The starting design is a 125-residue nanobody that lays its long CDR3 across the strands of its target, an (S)-ureidoglycine aminohydrolase cupin domain-containing protein. All structures and outcomes here are computed predictions about the interface, and none is measured.

Target sequence: MTTPNFLSVDTDSVEPEAGAPAPDRLISGDPKFRTWNVEERDGGLYAGIWESTPGKWRIVYDEWEFCHILSGVSVISEDGGEARTVRAGDSFVLRPGFKGSWEVLETTRKEYVIKL

Starting design: QVQLQESGGGLVQPGGSLRLSCAASGFTVSDAIMSWVRQAPGEGREWVSYIKAGTSLTYYADSVKGRFTIARDNVKNTLYLLMDSLKSDDTAVYYCARLKDDSSSHIFLRDRYVWGQGTQVTVSS

Computed backbone of the complex, before any changes:
């Protein structure tokens, strides 16, 4: 449990968690998730890398999330609002109260920071 | 207090079958999204199967499709995982997990789930 004060965020440092959207949230496709939770700190702070294959599912956030897209193409739509296409190099924040959908058009990988 | 207790694990030969049980208290199993999650030593968690509240909608990881069946018994308030055609790759600790709230994060956040203590399944050739 030695934790230096510098921590690289990459896919080599931890084994990924594998999953998929909950059945009642799936809209289309058969997306498969991998999550590398590289940083997990007390108080609900997470940092890592996430990946999904194509598909679409409903998202309902009670967390704050910073995202930076590393690769792929996704469309994020807010209920009653805009749809936004995001691609490699894009950064954005999803705030508590966001309700909508995430659609992966091309396998998407992102870095994230989450505060619950 | 929400609590989950798994049982039914054990040692089994390849090709064998097991039924895992998850006794729930403090909530009604049919009202929640329930999951089976497994973890082999030195590996990450794999969400093996989910079942949606109030319906028969289910999900299975590709690694177990056609071999595993998730079910619940509302009278006993118990979640089951019926495992058939077991392989050595199925060796793991199996956890029952309940999603705590209606939020739908696509990222695994351990603090969003209530976890059982796990039951060991060992498939030995």
């Amino acid at each position: 449990m030695t934790t230096p004060n510098f921590l690289s965020v990459d896919t080599d440092s931890v084994e990924p968690e594998a999953g998929a959207p909950a059945p009642d949230r799936l809209i289309s496709g058969d997306p498969k998730f991998r999550t590398w939770n590289v940083e997990e700190r007390d108080g609900g702070l997470y940092a890592g890398i996430w990946e999904s294959t194509p598909g679409k599912w409903r998202i309902v956030y009670d967390e704050w999330e910073f995202c930076h897209i590393l690769s792929g193409v996704s469309v994020i739509s807010e209920d009653g609002g805009e749809a936004r296409t995001v691609r490699a190099g894009d950064s954005f924040v999803l705030r508590p109260g966001f309700k909508g959908s995430w659609e992966v058009l091309e396998t998407t990988r992102k870095e994230y920071v989450i505060k619950l | 207090q929400v609590q989950l207790q798994e049982s039914g694990g054990g040692l089994v030969q390849p090709g064998g079958s097991l039924r895992l049980s998850c006794a729930a208290s403090g909530f009604t199993v049919s009202d929640a999204i329930m999951s089976w999650v497994r973890q082999a030593p030195g590996e990450g968690r794999e969400w093996v199967s989910y079942i949606k509240a109030g319906t028969s909608l289910t999900y299975y990881a590709d690694s177990v499709k056609g071999r595993f069946t998730i079910a619940r018994d509302n009278v006993k308030n118990t979640l089951y995982l019926l495992m058939d055609s077991l392989k050595s790759d199925d060796t793991a600790v199996y956890y029952c997990a309940r999603l705590k709230d209606d939020s739908s994060s696509h990222i695994f956040l351990r603090d969003r789930y209530v976890w059982g203590q796990g039951t060991q399944v060992t498939v030995s050739s």

Numbering runs sequentially along each chain and follows no antibody scheme. In CDR3, binder H106 sits among the target's aromatic rings, I107 and L109 rest on nearby hydrophobic side chains, and R110 and R112 reach acidic ones. CDR2 lies against the target stretch from A20 to D24, while framework residues R45 and W47 hydrogen-bond to the backbone of target A18. Each variant is compared with the parent, meaning the best design so far, and every replacement is in the binder.

## Variant 1: H106Q

Binder H106 packs against target F33, W50, W57 and W102. It also hydrogen-bonds to target K110 and, through its backbone, to W50. When H106Q is examined for binding, the predicted result is parity with the parent.

Glutamine keeps most of the aromatic contacts and hydrogen-bonds to target Y61 in place of K110, apparently an even trade. The parent stands.

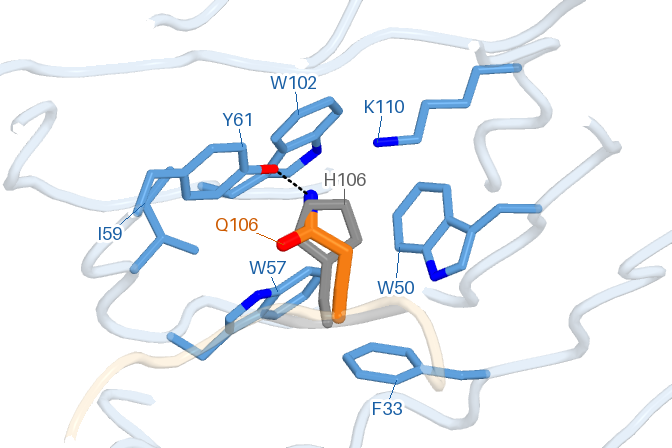
H106Q, with the old side chain gray, the new one orange, and target residues including F33, W50, W57 and Y61 blue. Throughout, dashed lines are the polar contacts of just the one model drawn; some don't hold up in repeat predictions, and the text doesn't count them.

## Variant 2: H106L

H106L puts a branched aliphatic side chain into the same aromatic pocket. Basically, it pushes predicted binding sharply downward.

The binder can no longer be placed reliably, so there are no contacts to explain the loss. Leucine's shape may suit the pocket poorly despite its hydrophobicity.

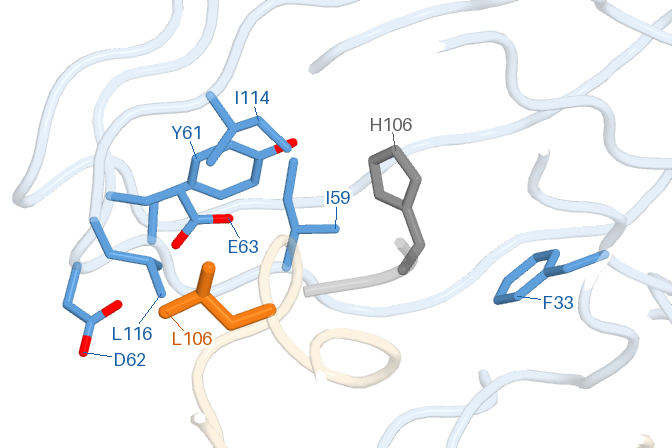
H106L laid onto the parent's pose, near target F33, I59 and Y61.

## Variant 3: D111G

Binder D111 in CDR3 hydrogen-bonds to target Y46, and D111G removes its side chain. From what the model says, this likely has little effect on binding.

Glycine reaches target Y46 through a backbone hydrogen bond, which suggests that the carboxylate is dispensable. With nothing gained, aspartate stays.

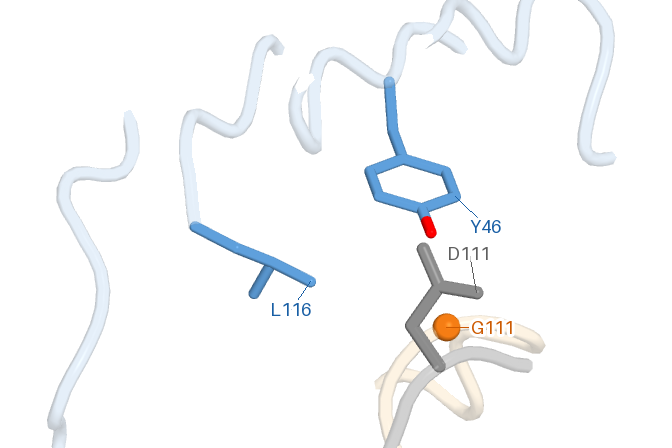
D111G beside target Y46 and L116.

## Variant 4: L109G

Binder L109 rests on a patch formed by target Y46, I114 and L116. Versus the parent, L109G is predicted to bind far worse.

No dependable arrangement of the complex emerges. Glycine probably leaves the hydrophobic patch uncovered, and it may also loosen the loop.

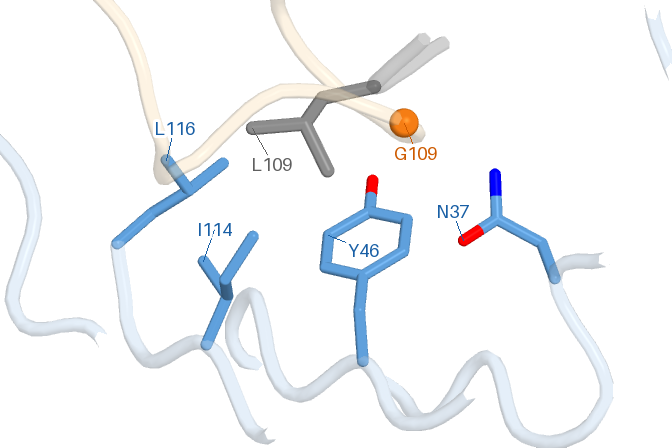
L109G superimposed on the parent's pose, with target Y46, I114 and L116.

## Variant 5: L109H

L109H offers the same patch a polar ring in place of leucine. As far as modelled binding goes, it is strongly detrimental.

The binder's placement is again uncertain. Histidine supplies bulk, but burying its polar nitrogens against a largely nonpolar surface is likely costly.

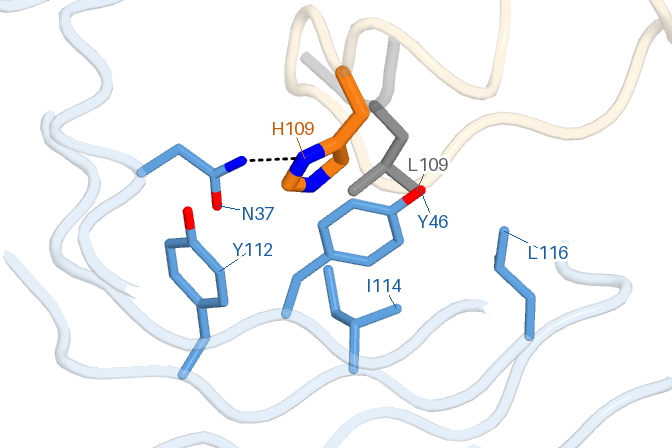
L109H among target N37, Y46, Y112, I114 and L116.

## Variant 6: L109W

L109W exchanges the leucine on target Y46, I114 and L116 for a large, mostly hydrophobic side chain. The computed result for binding is a large loss relative to the parent.

The model settles on no convincing pose, perhaps because tryptophan is too big. Taken with glycine and histidine, this suggests that the site selects for both size and nonpolar character. Leucine stays.

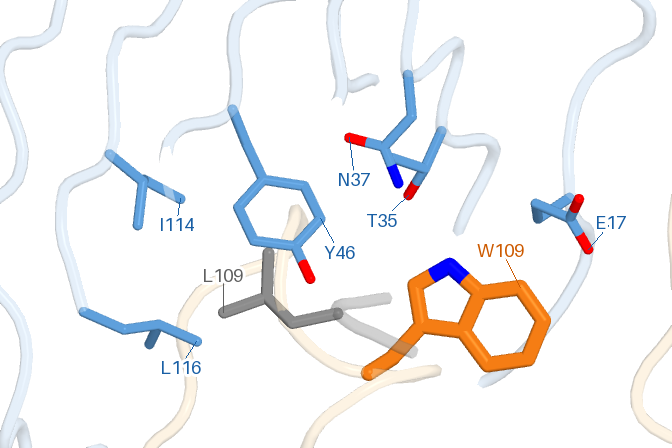
L109W laid onto the parent's pose, with target N37, Y46, I114 and L116.

## Variant 7: I107M

Binder I107 lies against target W50, Y112 and I114, and I107M makes it longer and unbranched. In essence, this moves predicted binding nowhere.

Methionine touches the same residues, so a flexible nonpolar side chain of similar volume seems to serve equally well. The parent keeps isoleucine.

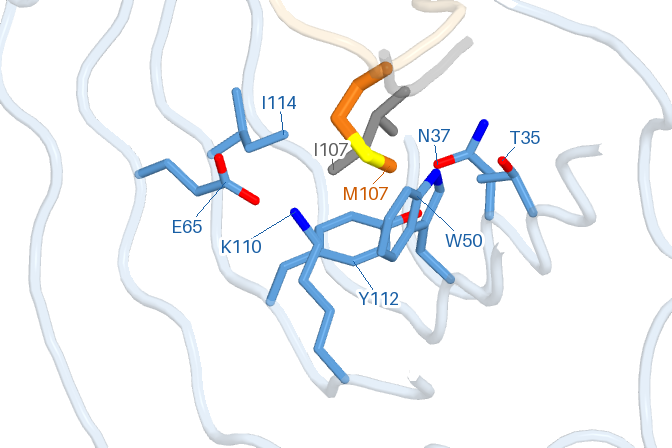
I107M against target W50, Y112 and I114.

## Variant 8: D111F

D111F places an aromatic ring where aspartate hydrogen-bonds to target Y46. According to the model, it likely diminishes binding greatly.

The predicted complex is too uncertain to read contacts from. Since glycine is tolerated here, the bulk of the ring is a likelier cause than the missing charge.

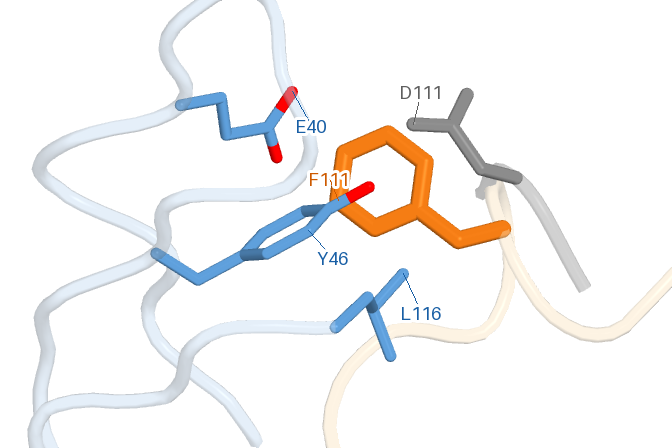
D111F overlaid on the parent's pose, near target E40, Y46 and L116.

## Variant 9: I33N

Binder I33 in CDR1 has no consistent contact with the target, and I33N makes it polar. Compared with the parent, the variant is expected to bind about equally well.

Asparagine finds no lasting partner either, which probably explains the tie. The starting design is still the parent.

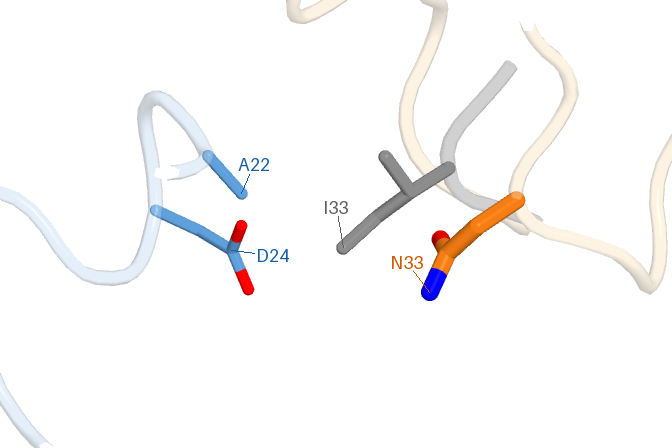
I33N with target A22 and D24.

## Variant 10: S104Y

Binder S104 in CDR3 touches target R25, I59 and V60, and shares a backbone-to-backbone hydrogen bond with V60. For predicted binding to the target, S104Y is beneficial.

Tyrosine retains that bond and the packing against R25 and I59. Elsewhere, binder W47 gains contacts with target E17 and A18, and binder H106 gains a hydrogen bond to target W57. The larger ring may help seat the whole interface. S104Y is carried forward.

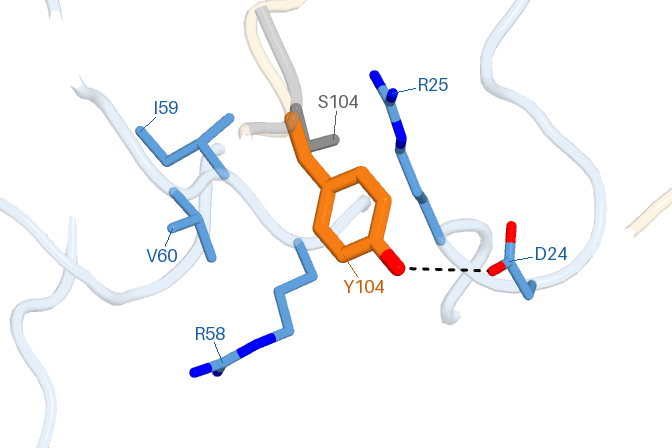
S104Y beside target R25, I59 and V60.

## Variant 11: S105K

Binder S105 hydrogen-bonds to target E63, and S105K brings a positive charge to this acidic loop. The predicted result is a large loss of binding relative to the parent.

Lysine does form salt bridges with target D62 and E63. However, binder W47 loses its recent gains, binder Y50 loses its hydrogen bond to target A20, and binder D102 comes close to the like-charged target D24. The new pairing may pull the binder out of register at a cost that outweighs the local attraction. Serine stays.

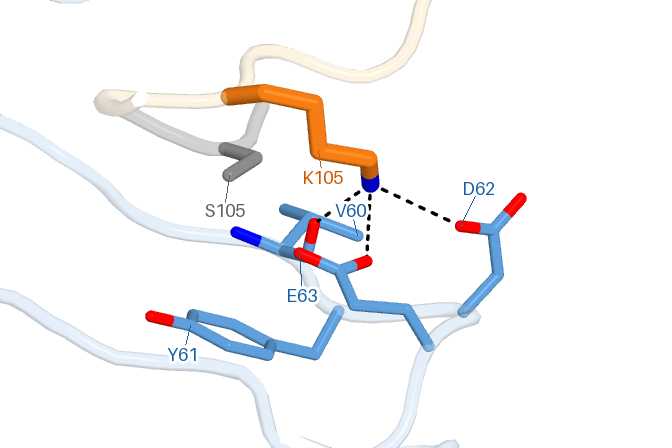
S105K next to target V60, Y61, D62 and E63.

## Variant 12: K52A

Binder K52 in CDR2 leans on target D24 without forming a salt bridge, and K52A trims it to a methyl group. Put simply, this pushes modelled binding upward.

Alanine still touches target D24, and binder I33 now meets target A22. Removing the long side chain plausibly lets the surfaces close together. K52A joins S104Y in the parent.

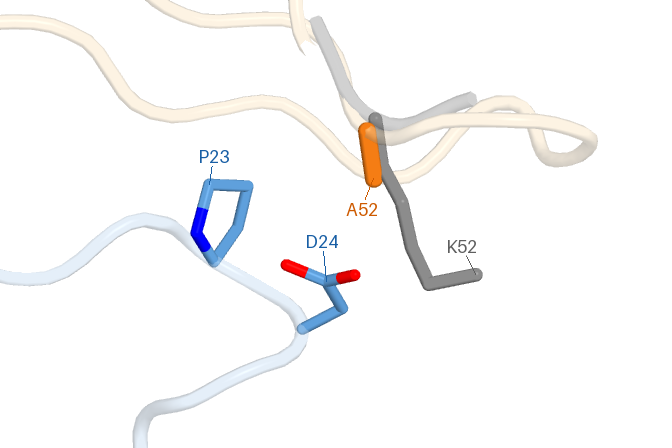
K52A facing target P23 and D24.

## Variant 13: R112K

Binder R112 forms salt bridges with target D62 and E63, and R112K keeps the charge on a smaller group. From what the model says, it likely enhances binding.

The salt bridges persist, binder R110 gains a backbone hydrogen bond to target Y46, and binder L109 loses touch with target L116. The loop may settle more comfortably, though these contacts do not clearly explain the gain. R112K is carried forward too.

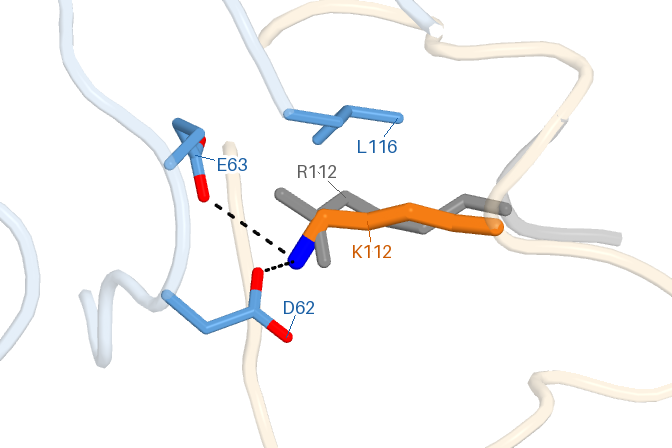
R112K with target D62, E63 and L116.

## Variant 14: H106R

In the current parent, binder H106 fills the aromatic pocket and hydrogen-bonds to target W57 and K110. Versus this parent, H106R is predicted to bind worse.

Arginine reaches target Y61 and I114 and forms a salt bridge with target E65, but it gives up histidine's aromatic packing and lies near the positive target K110. Those costs probably exceed the benefit.

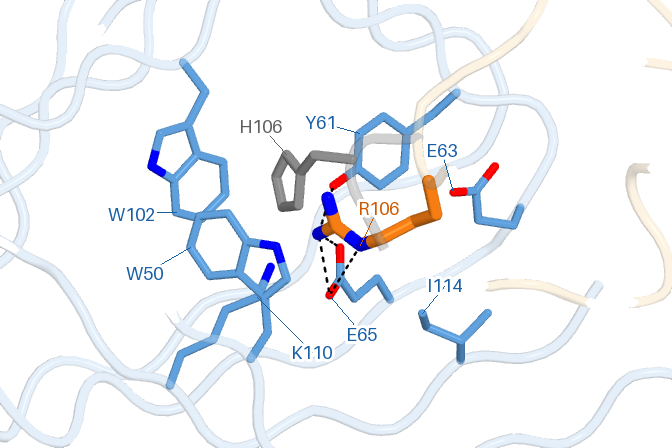
H106R among target W50, Y61, E65, K110 and I114.

## Variant 15: R110M

Binder R110 makes a salt bridge with target E40 and a backbone hydrogen bond to target Y46. R110M keeps a long side chain but removes the charge. As far as computed binding goes, it is severely detrimental.

No trustworthy pose remains to inspect, but the missing charge pair with target E40 is the likely cause.

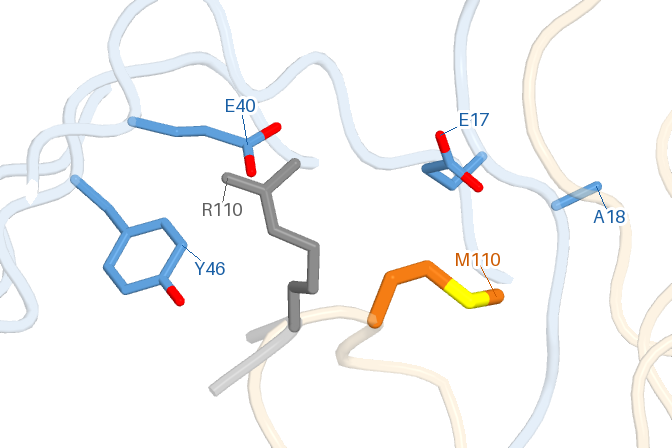
R110M laid onto the parent's pose, near target E17, E40 and Y46.

## Variant 16: Y104M

Binder Y104 now packs against target A22 and R25 and hydrogen-bonds to the backbones of A22 and V60. When Y104M is examined, the result is a predicted loss of binding relative to the parent.

Methionine keeps the A22 packing and the V60 bond, but loses the R25 contact and the bond to A22. Tyrosine's ring and hydroxyl both appear useful, and it stays.

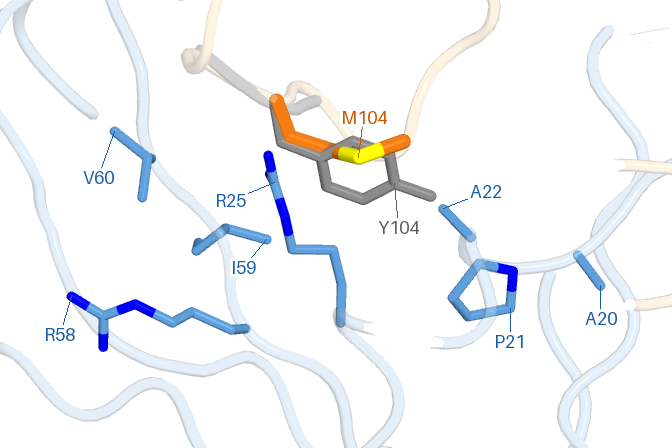
Y104M with target A22, R25, I59 and V60.

## Variant 17: H106P

H106P puts a compact, rigid ring where histidine packs in the aromatic pocket and bonds to target W57 and K110. Basically, it leaves predicted binding where it is.

Proline nestles against target F33, W50, W57 and I59, with a backbone hydrogen bond to W50. Side-chain hydrogen bonds therefore seem optional here when the shape fits. Histidine is retained.

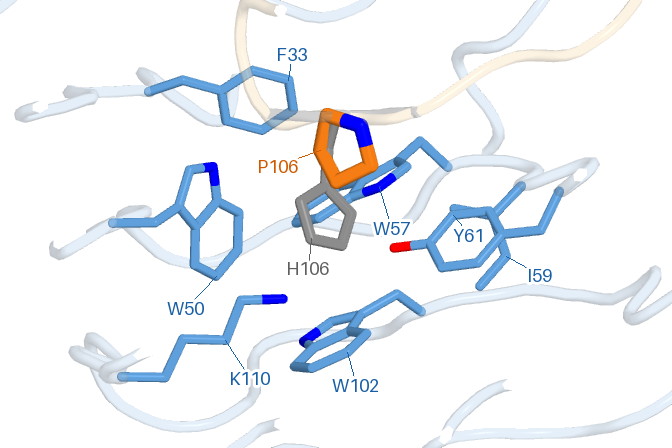
H106P among target F33, W50, W57 and I59.

## Variant 18: R110K

R110K substitutes another positive residue for the arginine that pairs with target E40 and bonds through its backbone to target Y46. By the model's account, it likely has no real effect on binding.

Lysine preserves the salt bridge but not the backbone bond. Set beside R110M, this points to charge as the feature that matters. The parent is unchanged.

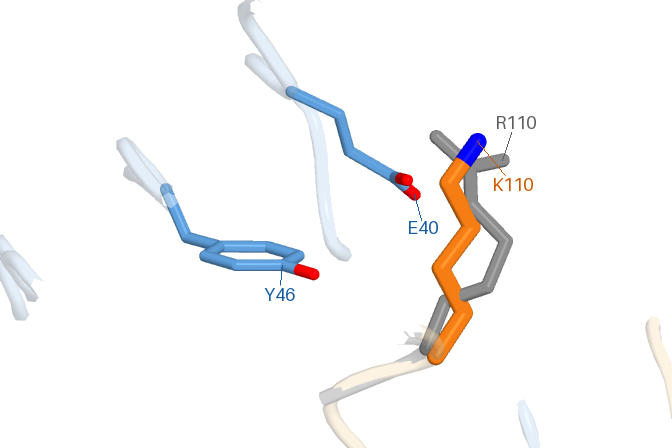
R110K beside target E40 and Y46.

## The resulting design

The best design overall is K52A+S104Y+R112K. It is predicted to bind far better than the start, and its interface is modelled with confidence.

Final design: QVQLQESGGGLVQPGGSLRLSCAASGFTVSDAIMSWVRQAPGEGREWVSYIAAGTSLTYYADSVKGRFTIARDNVKNTLYLLMDSLKSDDTAVYYCARLKDDSYSHIFLRDKYVWGQGTQVTVSS

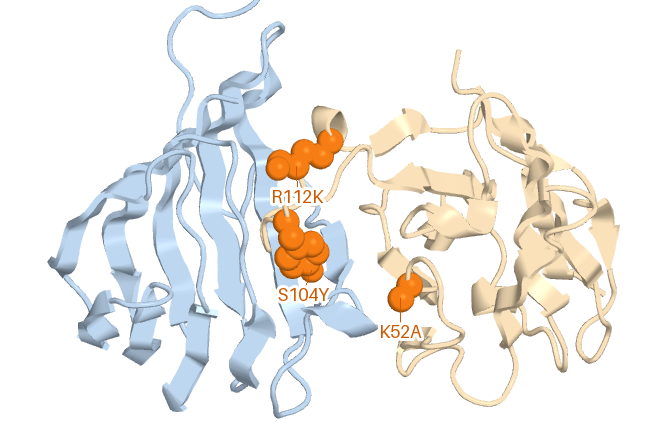
The whole final complex, with the target pale blue, the binder pale orange, and the side chains changed by K52A+S104Y+R112K as orange spheres.

## What this target wants

The predictions favor an interface carried by CDR3, with a closely fitted core. Binder position 106 needs a shape that suits the target's aromatic pocket: histidine, glutamine and proline serve, while leucine and arginine fare worse. Position 107 accepts isoleucine or methionine, and 109 favors leucine against target Y46 and I114.

Around that core, the predictions favor a positive charge at binder 110 for target E40, and lysine over arginine at 112 for target D62 and E63. They also prefer tyrosine at 104 against target A22 and R25, and a small alanine at 52 beside target D24.

They disfavor glycine, histidine or tryptophan at binder 109, loss of the charge at 110, and a bulky ring at 111. Lysine at 105 is also best avoided, since its modelled salt bridges come with lost contacts elsewhere in the interface.